# A minibinder against a family 16 glycoside hydrolase

A tryptophan, flanked by an arginine and a histidine in one loop, marks this site on a glycoside hydrolase family 16 protein from Prevotellaceae. Every structure and effect on binding here was computed from a model of the interface, not measured.

Target: MKKLMFLSVVMMAATSVSAQSTDNKPKEYPGYKLVFHDEFDQDGEPDPNYWTYDLGHRNNEEQLYTTKNAWCMNGNLVIEARKEEVQDKNGKIYHYTSSSVVTRAKTSGDYISAWTYGRFEVKAKLPAFLGCWPAIWLLSNENLEWPYSGEIDMMEYYPSNGEEALHANVCWGTTQRWHAKWNSKVKKISDLMVANPNWKNEYHVWRMDWDEDFIKLYVDDELLNSINLNATVNPRAEHCQYDDYNPFRGYHMYLLLNLALGGDNGGSLTNTPFPCQYLVDYVRVYQKY

Starting binder, 63 residues: MSEEQEKRADEAFKQLEKYAKKVGADEYGDDDIFQKIFSLIHYSEEDSSEKLEKAEKLLKKVL

That tryptophan is the target's Trp178. Each candidate was made from the best design so far, called the parent. Edited residues belong to the binder, and the partners they touch belong to the target.

## 1. A9I and E27P

Ala9 in helix 1 grazed His179, while Glu27, in the following loop, packed against and hydrogen-bonded to Trp178. The edits likely disfavored complex formation by a wide margin. No reliable pose emerged, leaving the cause uncertain, though proline cannot make glutamate's side-chain hydrogen bond.

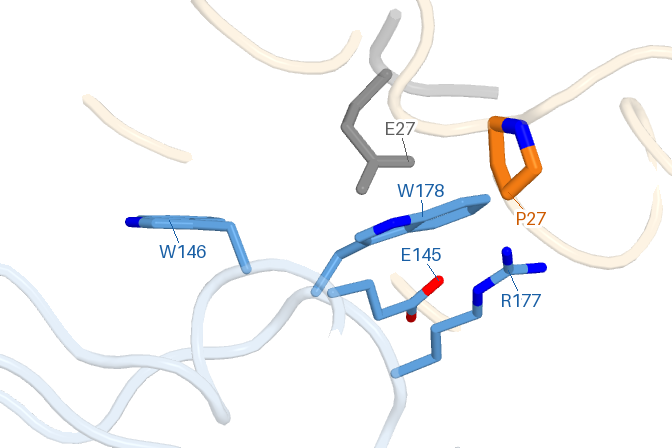
E27P overlaid on the parent's pose, with the old side chain gray, the new one orange, and target residues including Glu145 and Trp178 blue. Dashes in these pictures mark polar contacts in a single prediction; a bond that most other predictions lack is treated as absent in the text.

## 2. Q5Y and E45D

Gln5 in helix 1 had no steady partner; Glu45 in helix 2 hydrogen-bonded to His167 and Ser184. The predicted verdict was an equivalent binder. Tyr5 found no partner either, and the shorter Asp45 only brushed Tyr158 and Asn265, suggesting that the glutamate's bonds were dispensable.

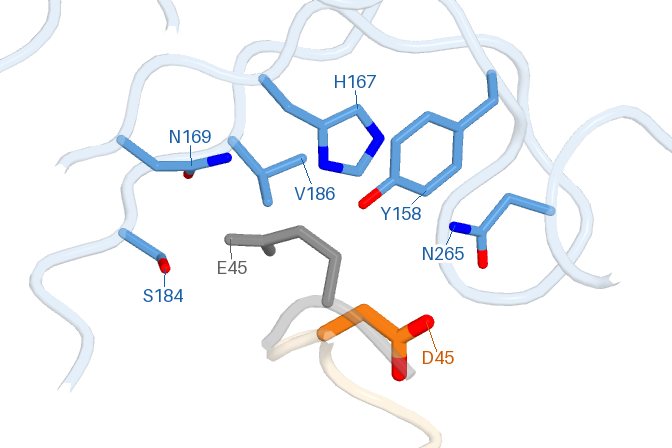
E45D near target Tyr158, His167, Ser184 and Asn265.

## 3. F13N and Y43L

Phe13 in helix 1 lay against Gln176, Trp178 and His179. Tyr43 in helix 2 packed on Trp133 and hydrogen-bonded to the target's Asn59. Against the parent, this candidate likely lost heavily on binding. It could not be placed confidently, perhaps because both ends of the interface had given up an aromatic ring.

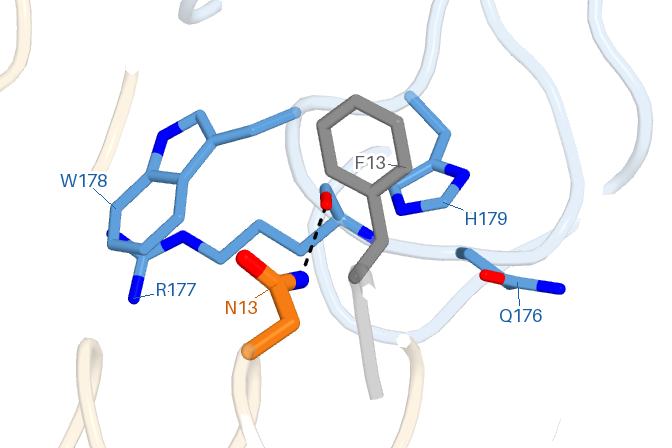
F13N beside target Gln176, Trp178 and His179.

## 4. E27F and Y43W

Glu27 touched Trp178 but sat close to the like-charged Glu145, and Tyr43 met Trp133 and Asn59. Predicted binding went up, and this candidate became the parent.

Phe27 packed on both Trp146 and Trp178, while Trp43 spread across Trp133, Tyr158, Asp264 and Asn265. The binder's Glu17 also gained a salt bridge to Arg177, and its Tyr28 a hydrogen bond to the Trp146 backbone. Relieving charge repulsion and covering more aromatic surface plausibly helped, though neither edit was tested alone.

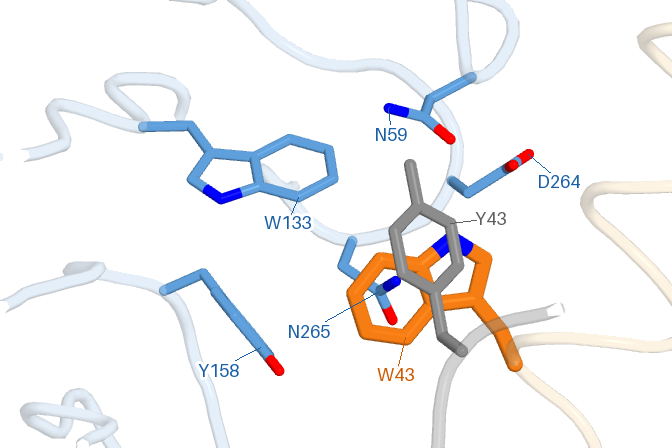
Y43W near target Trp133, Tyr158, Asp264 and Asn265, with the old binder overlaid on the new pose.

## 5. F13W and Y28D

Phe13 rested on Gln176, Trp178 and His179; the loop residue Tyr28 packed on Glu145 and bonded to the Trp146 backbone. By the model's reckoning, this was a weaker binder than the parent. Trp13 kept the same partners, but Asp28 held none. Losing the tyrosine's contacts seemed the likelier cause, although the bulkier Trp13 may have contributed.

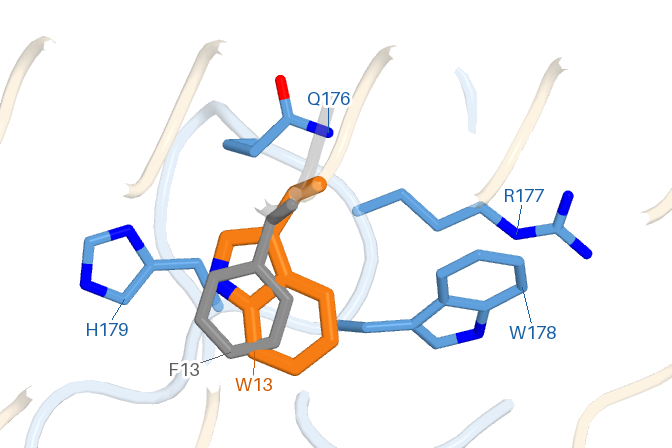
F13W beside target Gln176, Trp178 and His179.

## 6. F13L and E17I

Phe13 shared Gln176 and Trp178 with its helix 1 neighbor Glu17, which also formed the Arg177 salt bridge. The predicted affinity trailed the parent's by far, and no dependable pose was found. Aliphatic side chains offer neither a flat ring nor a charge, so either loss could have mattered.

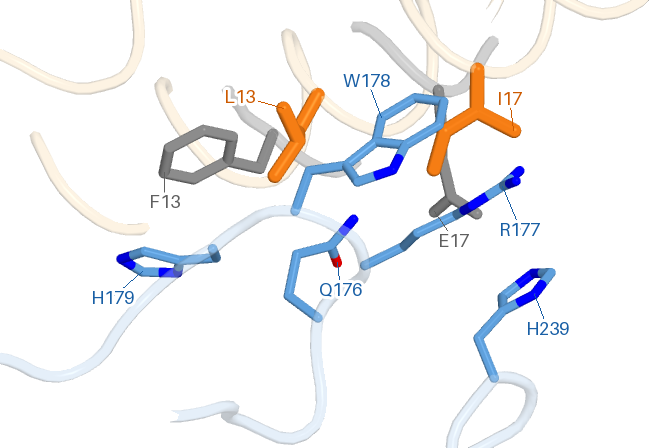
F13L and E17I beside target Gln176, Arg177, Trp178 and His179.

## 7. A9N and K14A

In helix 1, Ala9 and Lys14 made only glancing contact with His179 and Gln176, respectively. These edits likely weighed heavily against complex formation. The model settled on no clear pose, and such faint contacts did not explain so large an effect.

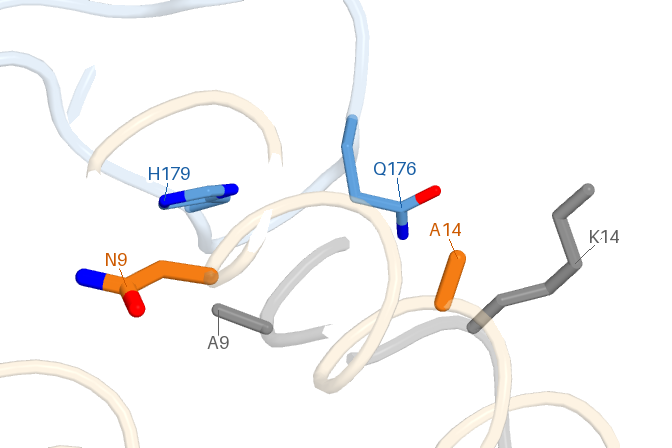
A9N and K14A overlaid on the parent's pose near target Gln176 and His179.

## 8. F27K and W43Y

Phe27 lay on Trp146 and Trp178, and Trp43 covered Trp133, Tyr158, Asp264 and Asn265. The computed verdict was an impaired binder. Tyr43 missed only Tyr158, whereas Lys27 had no lasting partner, and the binder's Tyr28 lost its bond to Trp146. A flexible, charged chain was probably a poor substitute for a ring against tryptophans.

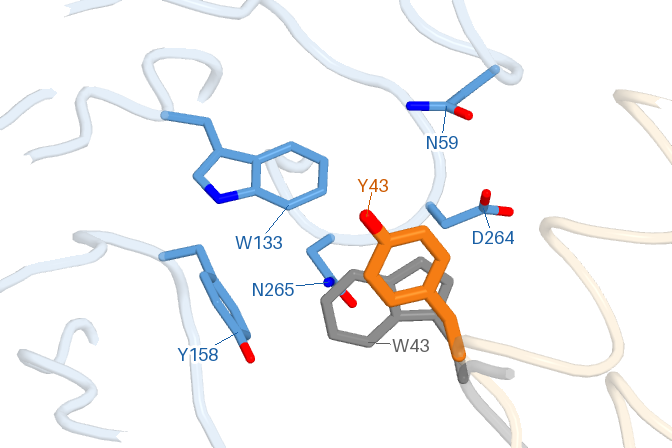
W43Y near target Trp133, Tyr158, Asp264 and Asn265.

## 9. D32L and E46K

In helix 2, Asp32 had no steady partner, while Glu46 packed against and hydrogen-bonded to Tyr158. The candidate likely tied with the parent on binding. Leu32 just brushed Lys92, and Lys46 packed on Trp182. Tolerance of a charge reversal suggested that position 46 did not need an acid.

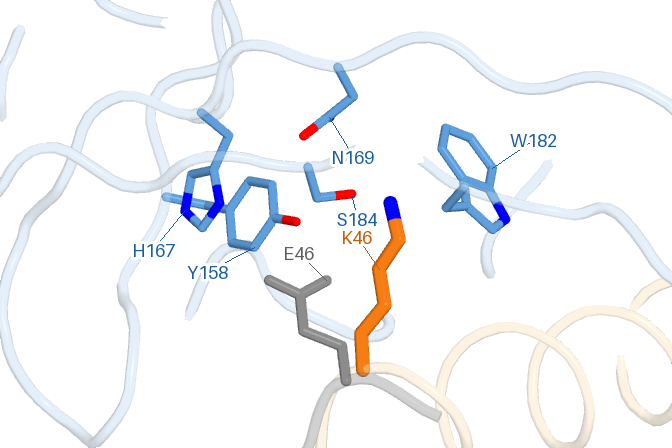
E46K near target Tyr158 and Trp182.

## 10. A9I and D32E

Ala9 scarcely reached His179, and Asp32 made no lasting contact. Modelled binding rose, and both edits were carried into the new parent.

Ile9 packed on His179, and Glu32 formed a salt bridge with Lys92, probably because its extra methylene extended the charge's reach. The credit could not be divided. Still, isoleucine evidently could fit at position 9, which cast suspicion on the proline in candidate 1.

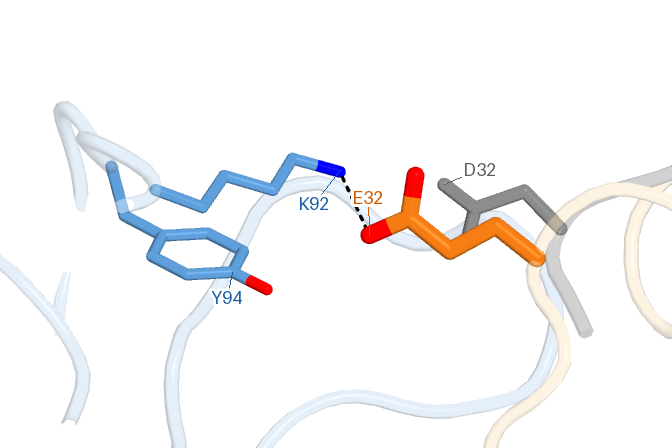
D32E near target Lys92 and Tyr94.

## 11. F27P and W43Y

Phe27 spanned Trp146 and Trp178, while Trp43 lay over Trp133, Tyr158, Asp264 and Asn265. The model rated this variant a weaker binder than the parent. Pro27 kept only Trp178, and Tyr43 only Asp264 and Asn265. Both smaller residues had shed aromatic partners, which plausibly accounted for the decline.

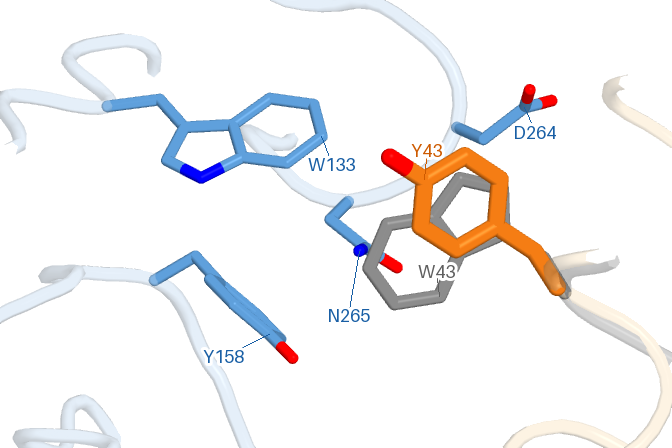
W43Y beside target Trp133, Tyr158, Asp264 and Asn265.

## 12. W43Y and E46N

Trp43 packed on Tyr158, among other partners, and Glu46 hydrogen-bonded to it. The expected affinity roughly equaled the parent's. Tyr43 retained Trp133, Asp264 and Asn265, while Asn46 made no steady contact. Tyr158 therefore looked optional, and the losses in candidates 8 and 11 more likely came from replacing Phe27.

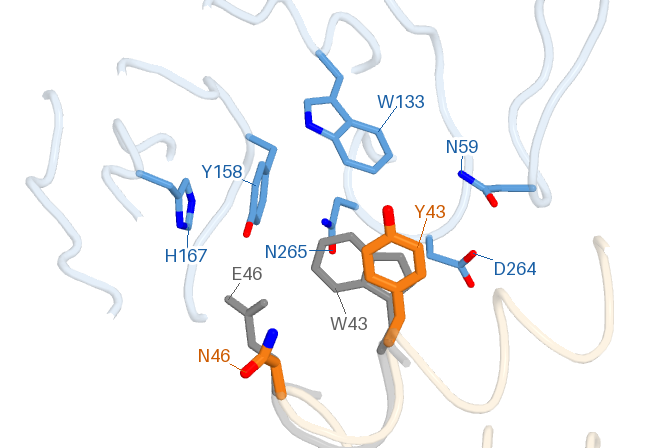
W43Y and E46N near target Trp133, Tyr158, Asp264 and Asn265.

## 13. E17K and E45Y

Glu17 engaged Gln176, Arg177 and Trp178, and Glu45 by now hydrogen-bonded to His179. The edits likely disfavored complex formation. Tyr45 found no partner. Lys17 stayed on Trp178 and formed a salt bridge with Glu238, but this apparently did not make up for leaving Gln176 and Arg177.

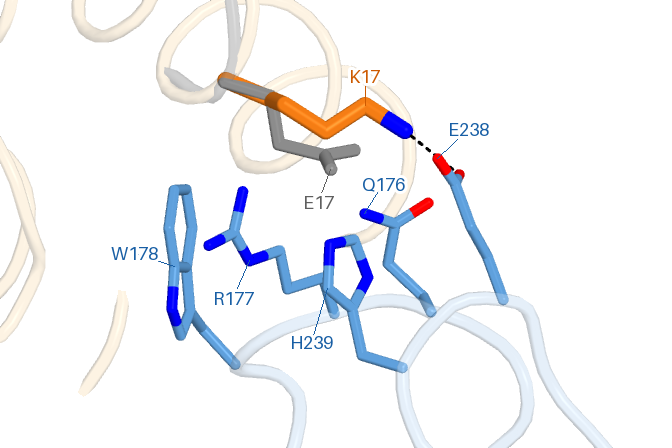
E17K among target Gln176, Arg177, Trp178 and Glu238.

## 14. F34M and H42Y

In helix 2, Phe34 packed on Trp178 and His42 on Trp182. The predicted verdict was a severely impaired binder. Met34 and Tyr42 kept those partners, yet the binder's Phe27 lost both Trp146 and Trp178. One or both edits may have displaced the binder's loop, a reminder to inspect unedited residues too.

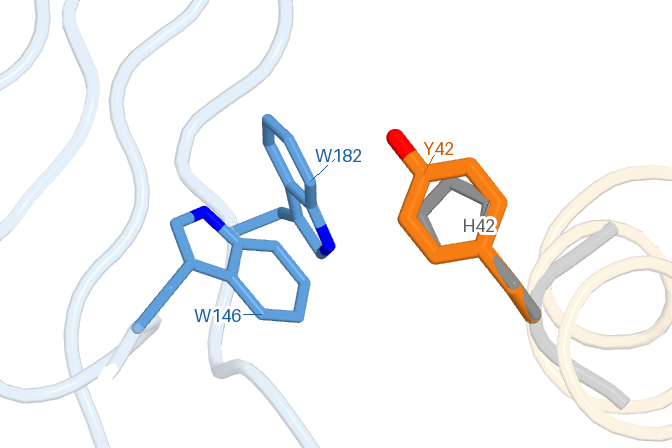
H42Y near target Trp146 and Trp182.

## 15. E17D and F38Y

Glu17 held Gln176, Arg177 and Trp178, while Phe38 in helix 2 lay against Trp146 and Trp178. Compared with the parent, this candidate likely lost by a large margin. Asp17 kept the salt bridge but lost Gln176, Tyr38 lost Trp178, and the binder's Trp43 left Trp133 and Tyr158. A shorter acid and an added hydroxyl sound conservative, but they may have upset a close fit.

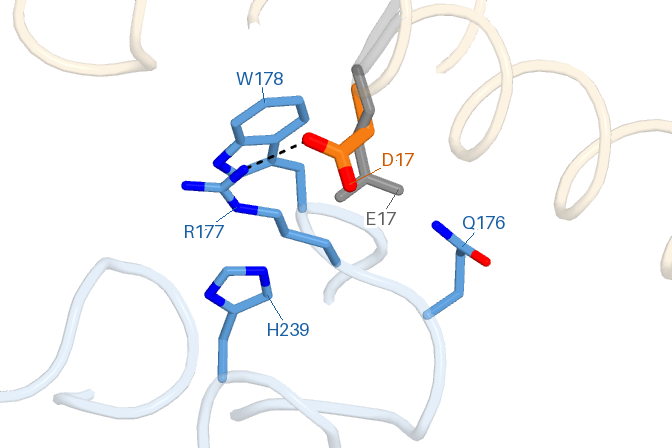
E17D near target Gln176, Arg177 and Trp178.

## 16. E45R and E46K

Glu45 hydrogen-bonded to His179, and Glu46 to Tyr158. Predicted binding stayed put. Arg45 packed on Trp182, Lys46 took over the Tyr158 bond, and the binder's Glu6 picked up one to His179. Even with both charges reversed, this end of helix 2 appeared accommodating.

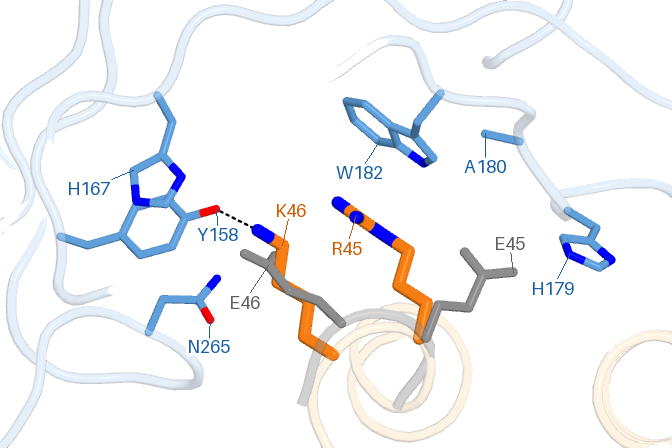
E45R and E46K near target Tyr158, His179 and Trp182.

## 17. F27E and H42Q

Phe27 packed on Trp146 and Trp178, and His42 on Trp182. By the model's estimate, this variant bound more weakly than the parent. Glu27 hydrogen-bonded to Trp178 but lost Trp146 and again sat near Glu145, while Gln42 only skimmed Trp146 and Trp182. Renewed repulsion and reduced ring packing were both plausible causes.

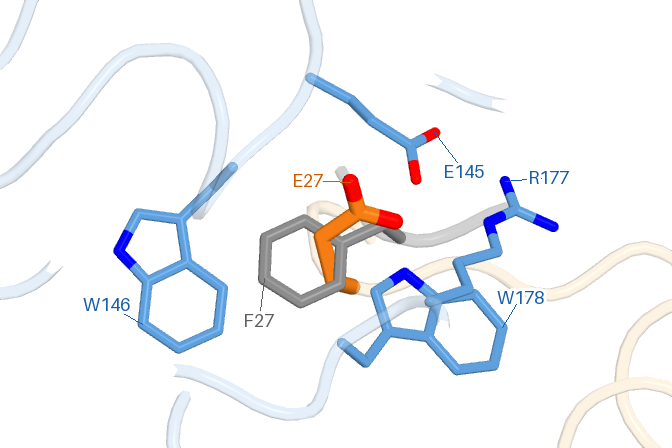
F27E among target Glu145, Trp146 and Trp178.

## What this target wants

The best design was candidate 10, carrying A9I, E27F, D32E and Y43W. It had a confidently modelled interface and was predicted to bind far better than the start.

Final binder: MSEEQEKRIDEAFKQLEKYAKKVGADFYGDDEIFQKIFSLIHWSEEDSSEKLEKAEKLLKKVL

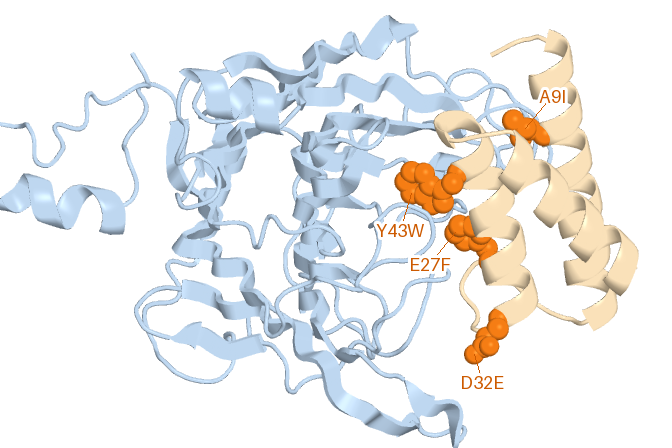
The final complex, with the target pale blue, the binder pale orange, and side chains that differ from the start as orange spheres.

Because the edits came in pairs, preferences at single positions remain inferences. The predictions favored a cluster of binder phenylalanines at 13, 27, 34 and 38 around the target's Trp178, with those at 27 and 38 also covering Trp146. They favored glutamate at 17, long enough to reach both Gln176 and Arg177, and tyrosine at 28 against Glu145 and the Trp146 backbone.

Farther out, the modelled interface suited isoleucine at 9 against His179, glutamate at 32 for Lys92, histidine at 42 on Trp182, and tryptophan or tyrosine at 43 near Trp133. Positions 5, 45 and 46 looked the most tolerant.

The predictions argued against charge or proline at 27, removing the ring at 13 or 28, and shortening, neutralizing or reversing the acid at 17. They also counseled caution with A9N and K14A, and with even mild substitutions at 34, 38 and 42.